# Substitutions in a minibinder against a DUF6894 domain-containing protein

The target is a DUF6894 domain-containing protein from Hyphomicrobiales.

Target sequence: MPRFFFDTDDGNFRNLDDEGFELLSIEAARIEALDALPDMARNKLPAQDHRTYSVRVRDEAGTVVYSATLDLVGEWHIPRAGS

Starting binder sequence: MEEYLVKLKLKDGTEIEGRLRMRGEDSSTLKFQNGNKYYSIDENGKIRENRSRIYQNSFKSKEEAISYIKSQKEVLELTVEKLQ

The two are predicted to dock like this:
Amino acid sequence: MPRFFFDTDDGNFRNLDDEGFELLSIEAARIEALDALPDMARNKLPAQDHRTYSVRVRDEAGTVVYSATLDLVGEWHIPRAGS
Amino acid sequence: MEEYLVKLKLKDGTEIEGRLRMRGEDSSTLKFQNGNKYYSIDENGKIRENRSRIYQNSFKSKEEAISYIKSQKEVLELTVEKLQ
């Protein structure tokens, strides 16, 4: 089975995958990457209006074959103290 | 790269194990597994099943990771063993 490597970034920690996983296909790797985004976002968010979660999928040659991001974008619609 | 086998016994009798990997600089990662299911610790300290096998908790050091795990009320026992 082909092996894929999953690099993640949750805005605080960037983890480069040096182990990888054997999966049936590149589509299986895509599904794993997409499913990781909710896992990363499940934790309590920092008190910030902007947060980006990302996953990159690399094949054995080191080529990025898929990537995905999940963006939190918050915005105040009222005046803020001290602004 | 240093790796540690981390074993937990939880208050409800559940036993899980994970690998704590040192990333060399100031980062470490921790992922738990039981059979084909993978778990992580959420911000409330609860052990939760992941949707994906790739997500891992991240810490600045081994000591931070161990201290965090030990502080969880759900954890009764913690064993840490260095792997080659």

All structures and binding outcomes described here are computational predictions, not measurements.

## Glu49Trp

Glu49Trp, in binder strand 5, lowers predicted affinity relative to the starting design, the initial template. Either residue hydrogen-bonds to target Arg42 through its backbone, and the indole adds no contact. Binder Tyr55 loses its bond to target Asn43, but the cause of the decline is unclear.

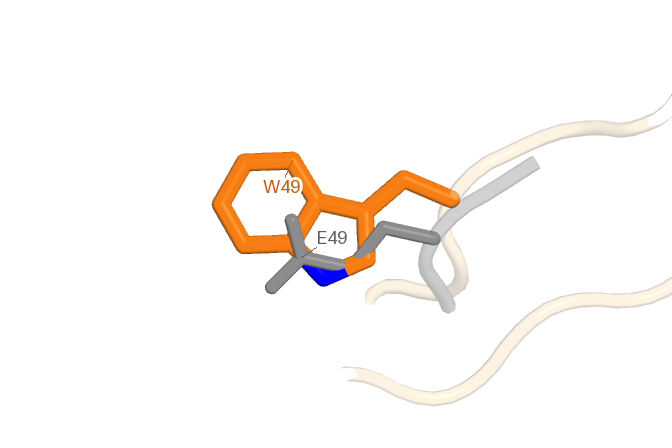
Glu49Trp is shown with the old side chain gray and the new one orange; target residues, otherwise blue, are too distant to draw. The close-ups each come from a single predicted structure, whose polar contacts are dashed; the text counts only contacts that most of the models share.

## Ile41Val and Ile54Met

The Ile41Val/Ile54Met pair is predicted to be damaging. Binder position 41, in strand 4, only grazes target Asn43 either way. Loop residue Met54 keeps isoleucine's contacts with target Phe6, Phe21 and Ala36 and adds Thr8. A branched side chain may suit this hydrophobic patch better than flexible methionine, although neither substitution is tested alone.

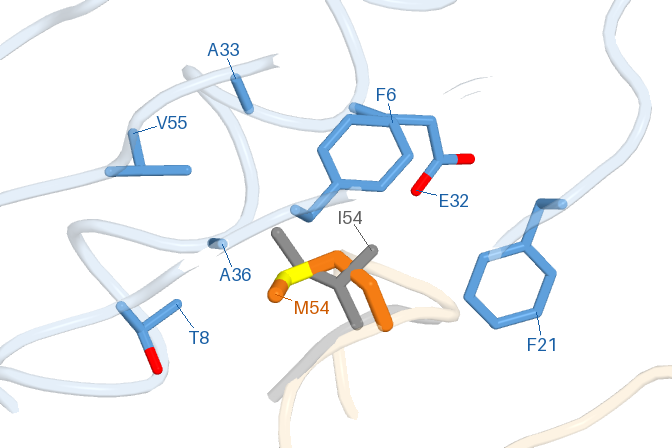
Ile54Met is shown with target Phe6, Thr8, Phe21 and Ala36.

## Glu43Ser and Asn57Glu

With Glu43Ser and Asn57Glu, predicted affinity is higher, and this mutant becomes the template. The binder's loop residue Glu43 rests against target Asn43 and Lys44, bonding to the latter's backbone. The shorter serine instead hydrogen-bonds to the backbone of target Arg42 and meets Leu45, perhaps seating the loop more closely. In strand 6, binder Glu57 brushes target Asn43 and Lys44, where asparagine has no lasting contact. Either substitution could supply the gain.

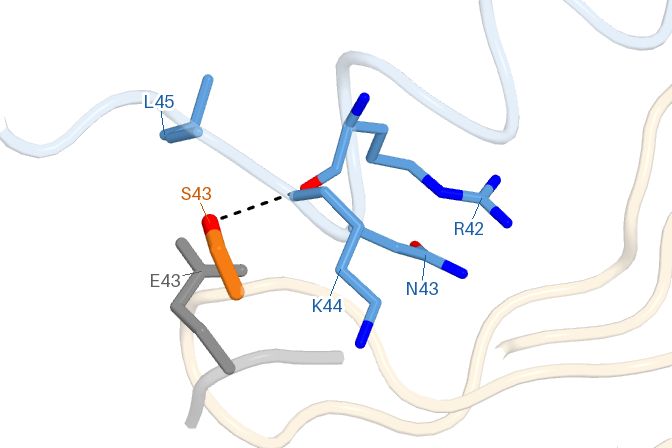
Glu43Ser is shown with target Arg42, Asn43, Lys44 and Leu45.

## Arg23Lys and Ser40Gly

Arg23Lys with Ser40Gly is predicted to be severely damaging. At binder loop position 23, lysine keeps the hydrogen bond to target Asn15 but trades the Asp18 salt bridge for a bond to the Leu16 backbone. In strand 4, glycine gives up serine's hydrogen bonds to target Arg42 and Asn43. Both polar losses plausibly contribute.

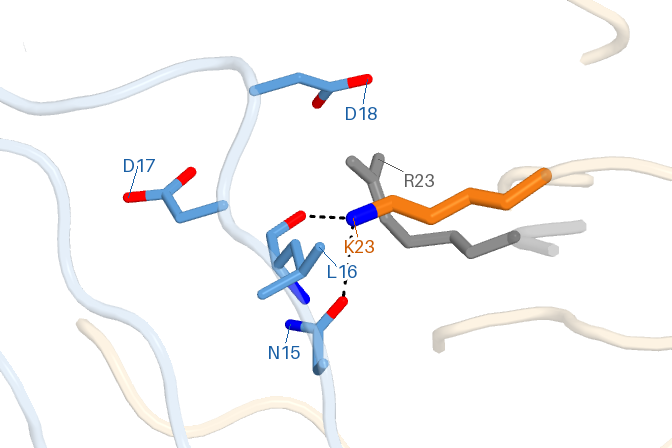
Arg23Lys is shown with target Asn15, Leu16 and Asp18.

## Thr29Ser and Ser58Arg

The Thr29Ser/Ser58Arg mutant has lower predicted affinity. Removing threonine's methyl group in binder strand 3 ends its packing against target Asn15. Binder Arg58, in strand 6, stays against target Phe13 and bonds to Asn15, but lacks serine's backbone bond to Lys44. The new contacts apparently do not compensate.

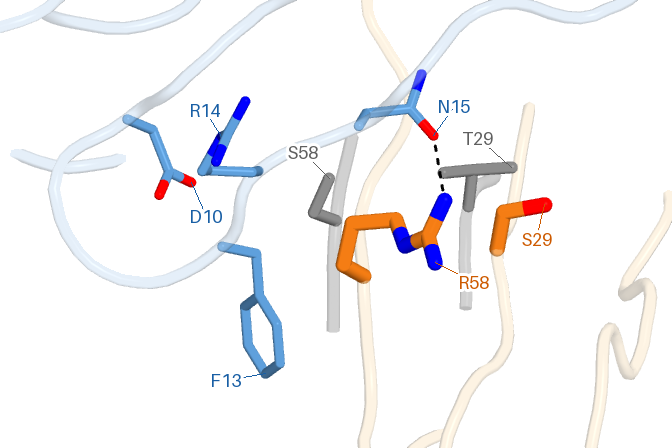
Ser58Arg and Thr29Ser are shown with target Phe13 and Asn15.

## Asn50Val

Asn50Val sharply lowers predicted affinity. In the template, this loop asparagine lies against target Asp39 and hydrogen-bonds to Arg42. Valine's side chain cannot form that bond, which may matter, but the mutant has no reliable bound structure to inspect.

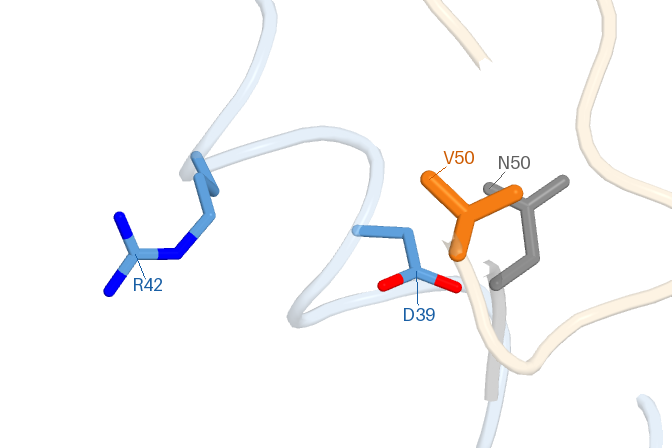
Asn50Val is shown with target Asp39 and Arg42.

## Asn50Arg

Asn50Arg is predicted to be highly damaging, and the binder's placement becomes uncertain. Arginine could in principle pair with target Asp39, but it is much longer than asparagine and would bring positive charge near target Arg42. Polarity alone seems insufficient here.

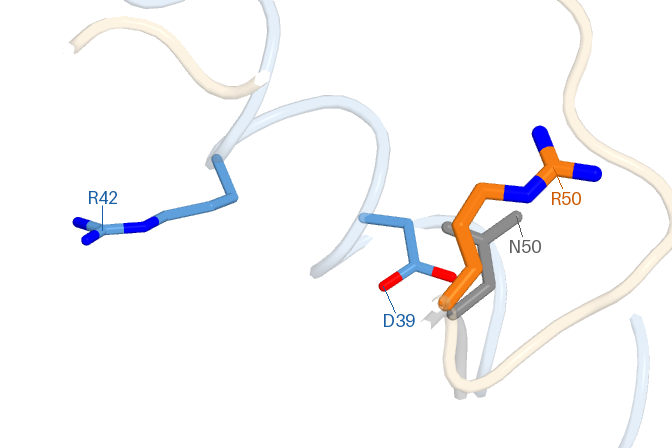
Asn50Arg is shown with target Asp39 and Arg42.

## Ala65Val and Lys82Val

Together, Ala65Val and Lys82Val are predicted to be advantageous, and both enter the template. Neither site, in binder helix 1 and strand 7 respectively, holds a target contact before or after. Elsewhere, binder Ile41 gains a backbone bond to target Asn43, and binder Ser52 exchanges a bond to target Asp39 for bonds to Glu32. An effect through the binder's fold is possible, but the contacts give no direct explanation.

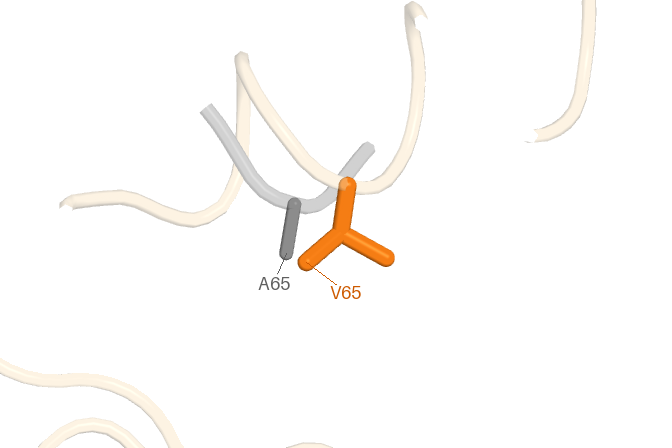
Ala65Val is shown, with no target residue near enough to draw.

## Asn50Tyr

For Asn50Tyr, predicted affinity is far lower, and no dependable binding mode emerges. The ring may be too bulky for asparagine's place beside target Asp39 and Arg42. Taken with valine and arginine, this suggests a need for a side chain both compact and polar.

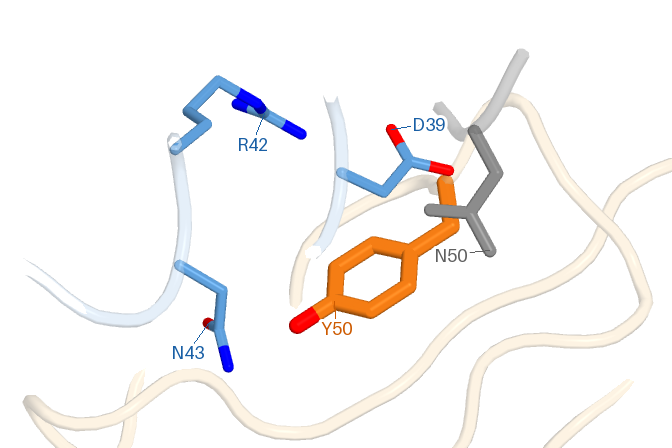
Asn50Tyr is shown with target Asp39, Arg42 and Asn43.

## Thr29Lys and Lys60Arg

Combining Thr29Lys and Lys60Arg is predicted to be strongly damaging. Binder Lys29 retains contact with target Asn15, adding a bond to the Leu16 backbone and a salt bridge with Asp18. Binder loop residue Arg60 leans on target Phe13, which lysine only skims. These gains do not explain the outcome; the bonds lost from binder Ile41 and Ser52 to target Asn43 and Glu32 may contribute.

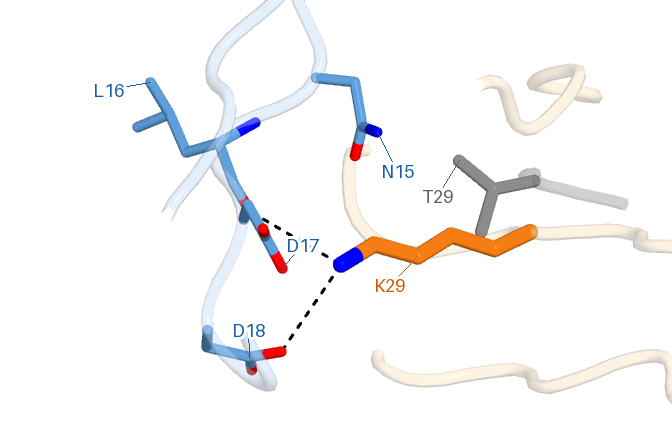
Thr29Lys is shown with target Asn15, Leu16 and Asp18.

## Gln33Arg

Gln33Arg, in binder strand 3, raises predicted affinity and is carried forward. Neither side chain consistently reaches the target. Binder Gln56 and Ser52 gain hydrogen bonds to target Asp17 and Asp39 respectively, while binder Ser43 loses its bonds to target Arg42. Added positive charge may complement the acidic target at a distance, but no direct contact accounts for the gain.

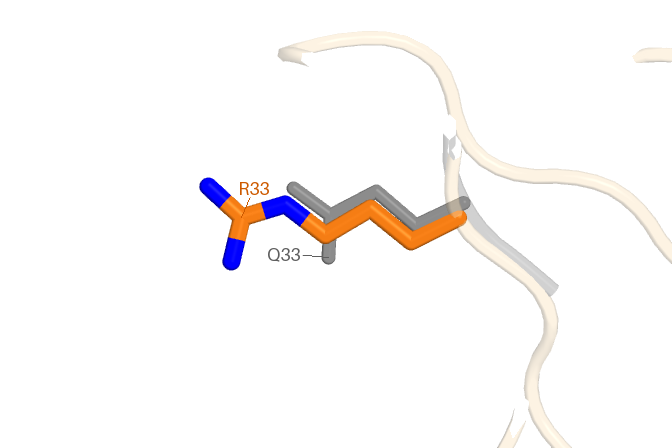
Gln33Arg is shown, with no target residue within drawing range.

## Arg51Lys and Arg53Ile

The Arg51Lys/Arg53Ile loop mutant has much lower predicted affinity. Binder Lys51 reproduces arginine's contacts with Asp35, Pro38 and Asp39 on the target helix. Binder Ile53 still lies against target Phe21 and Glu32 but cannot form the Glu32 salt bridge. That loss is a plausible cause, though the substitutions are not separated.

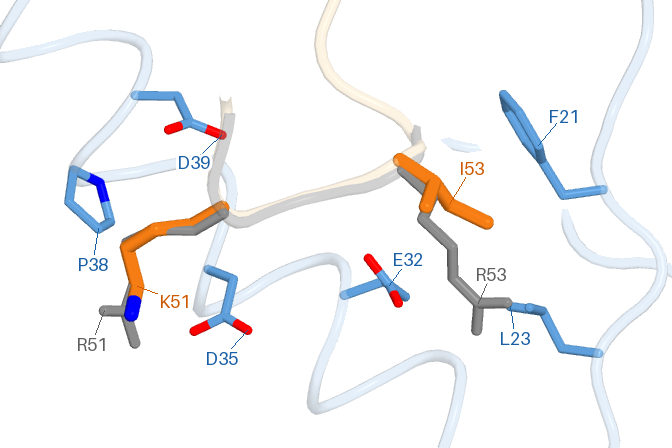
Arg51Lys and Arg53Ile are shown with target Phe21, Glu32, Asp35 and Asp39.

## Arg48His and Glu57His

Arg48His plus Glu57His is predicted to be very damaging. In strand 5, binder His48 keeps contact with target Arg42 while removing a close pairing of positive charges. In the current template, binder Glu57 hydrogen-bonds to target Asn43 and forms a salt bridge with Lys44; histidine holds neither. This loss may outweigh any relief of repulsion.

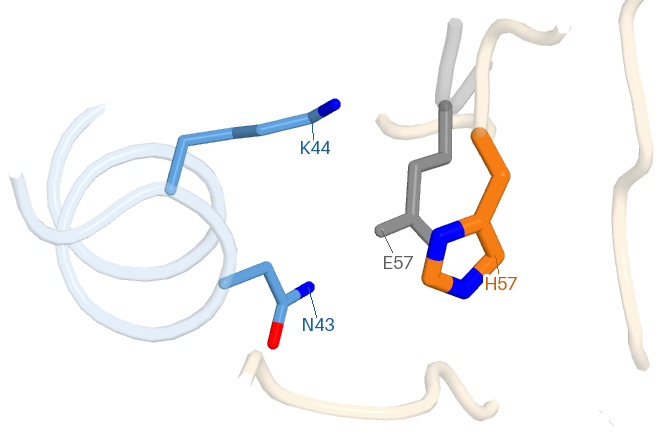
Glu57His is shown with target Asn43 and Lys44.

## Glu57Trp and Lys60Ile

With Glu57Trp and Lys60Ile, predicted affinity falls steeply. Tryptophan replaces glutamate's bonds to target Asn43 and Lys44 with a glancing Asn43 contact, and binder Ile60 loses lysine's marginal contact with target Phe13. The result is consistent with a preference for a carboxylate opposite target Lys44.

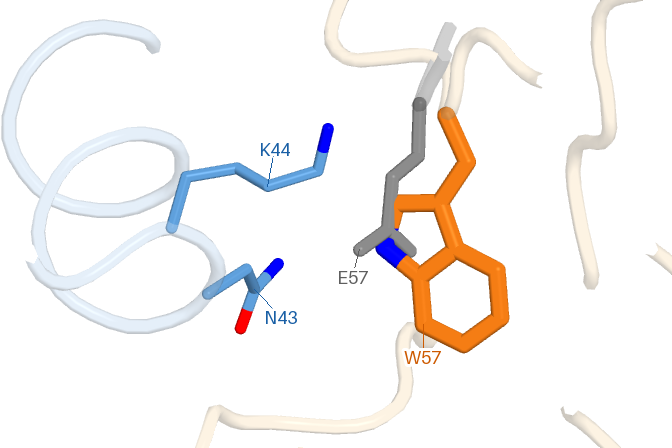
Glu57Trp is shown with target Asn43 and Lys44.

## Arg53Met and Gln56Phe

The loop substitutions Arg53Met and Gln56Phe are jointly predicted to be severely damaging. Methionine, like isoleucine earlier, preserves packing against target Phe21 and Glu32 without the salt bridge. Binder Phe56 gains contact with target Phe21 but forfeits glutamine's bond to Asp17. Binder Arg21 also loses its salt bridge to target Asp18. Hydrophobic contact appears a poor replacement for these polar links.

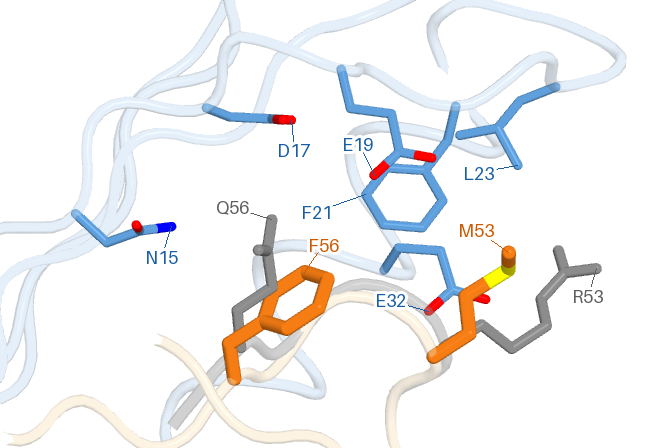
Arg53Met and Gln56Phe are shown with target Asp17, Phe21 and Glu32.

## Arg21Lys and Ile54Val

Arg21Lys with Ile54Val is predicted to be tolerated, with essentially no change, and neither enters the template. In strand 2, binder Lys21 maintains the salt bridges to target Asp18 and Glu19. Binder Val54 matches isoleucine's current contacts with target Phe6, Phe21 and Glu32. Conserving positive charge and branched hydrophobic character seems sufficient at these sites.

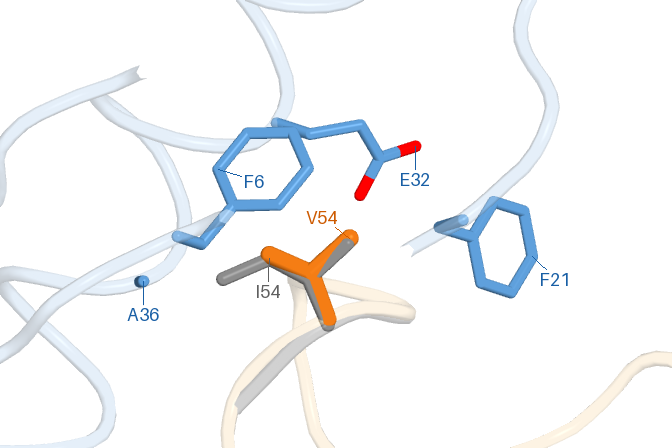
Ile54Val is shown with target Phe6, Phe21, Glu32 and Ala36.

## Ser40Tyr and Ser58Trp

The Ser40Tyr/Ser58Trp mutant shows far lower predicted affinity and cannot be placed reliably on the target. In the template, binder Ser40 bonds to target Arg42 and Asn43, while binder Ser58 touches target Phe13 and makes a backbone bond to Lys44. One or both sites may lack room for an aromatic ring.

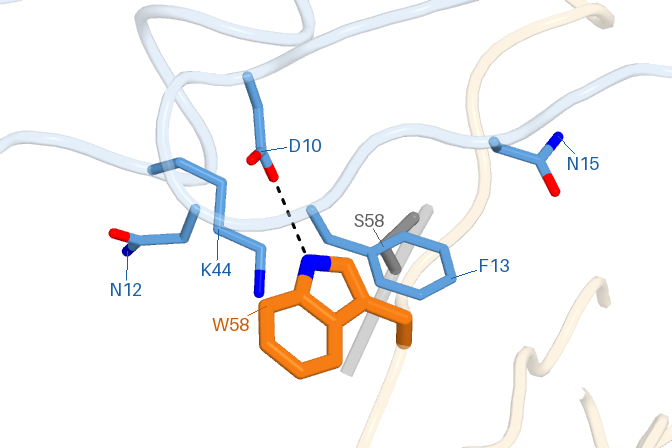
Ser58Trp is shown with target Phe13, Asn15 and Lys44.

## Arg48Trp and Glu57Tyr

Pairing Arg48Trp with Glu57Tyr is predicted to be highly damaging. Binder Trp48 remains against target Arg42, but neighboring binder Glu49 loses its backbone bond to that residue. Binder Tyr57 scarcely reaches target Asn43 and Lys44. The missing glutamate salt bridge again offers an explanation, although every replacement of Glu57 comes with a second substitution.

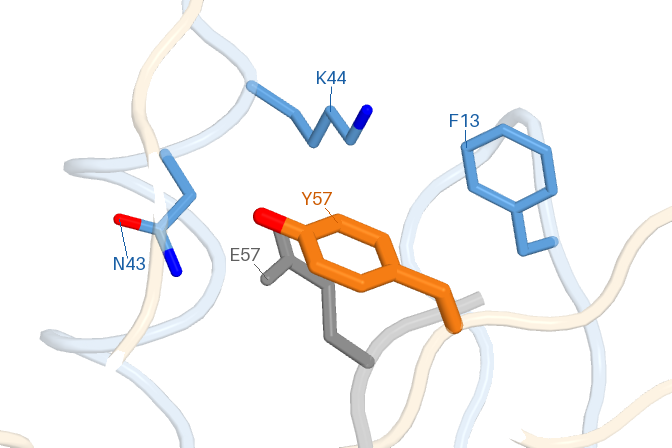
Glu57Tyr is shown with target Phe13, Asn43 and Lys44.

## Final design and target preferences

The best design carries Gln33Arg, Glu43Ser, Asn57Glu, Ala65Val and Lys82Val. Its predicted affinity is far higher than the starting design's, and its interface is modelled with confidence.

Final binder sequence: MEEYLVKLKLKDGTEIEGRLRMRGEDSSTLKFRNGNKYYSIDSNGKIRENRSRIYQESFKSKEEVISYIKSQKEVLELTVEVLQ

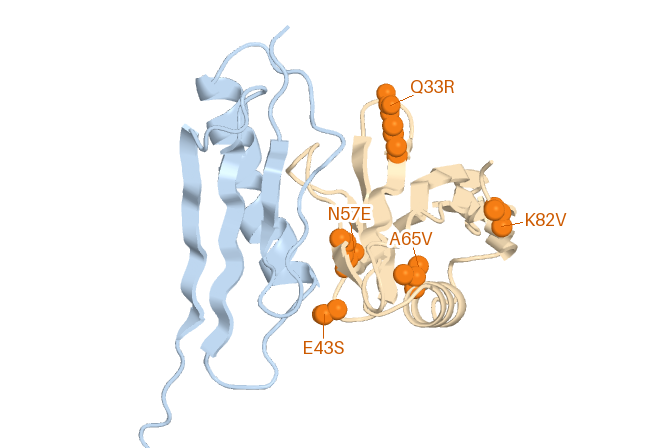
The final complex is shown with the target pale blue, the binder pale orange and the substituted side chains as orange spheres.

The predictions favor a largely polar interface centered on binder residues 50 to 58. Compact, polar Asn50 meets target Asp39 and Arg42, while binder Arg51 and Arg53 pair with target Asp35 and Glu32. A branched hydrophobic residue at position 54, isoleucine or valine, covers target Phe6 and Phe21. Binder Gln56 bonds to target Asp17, and acidic binder Glu57 complements target Lys44.

Around this core, the predictions favor arginine or lysine at binder position 21 and arginine at 23, facing the target's acidic Asp18–Glu19 loop. They also favor threonine at binder position 29 and small serines at 40, 43 and 58. Substitutions outside the interface can help as well.

The predictions disfavor replacing binder Asn50, removing the charges at 53 or 57, and placing bulky residues at 40 and 58; extra contacts alone do not ensure higher predicted affinity. Apart from Asn50, these side-chain preferences rest on paired substitutions and modelled contacts, so individual contributions remain uncertain.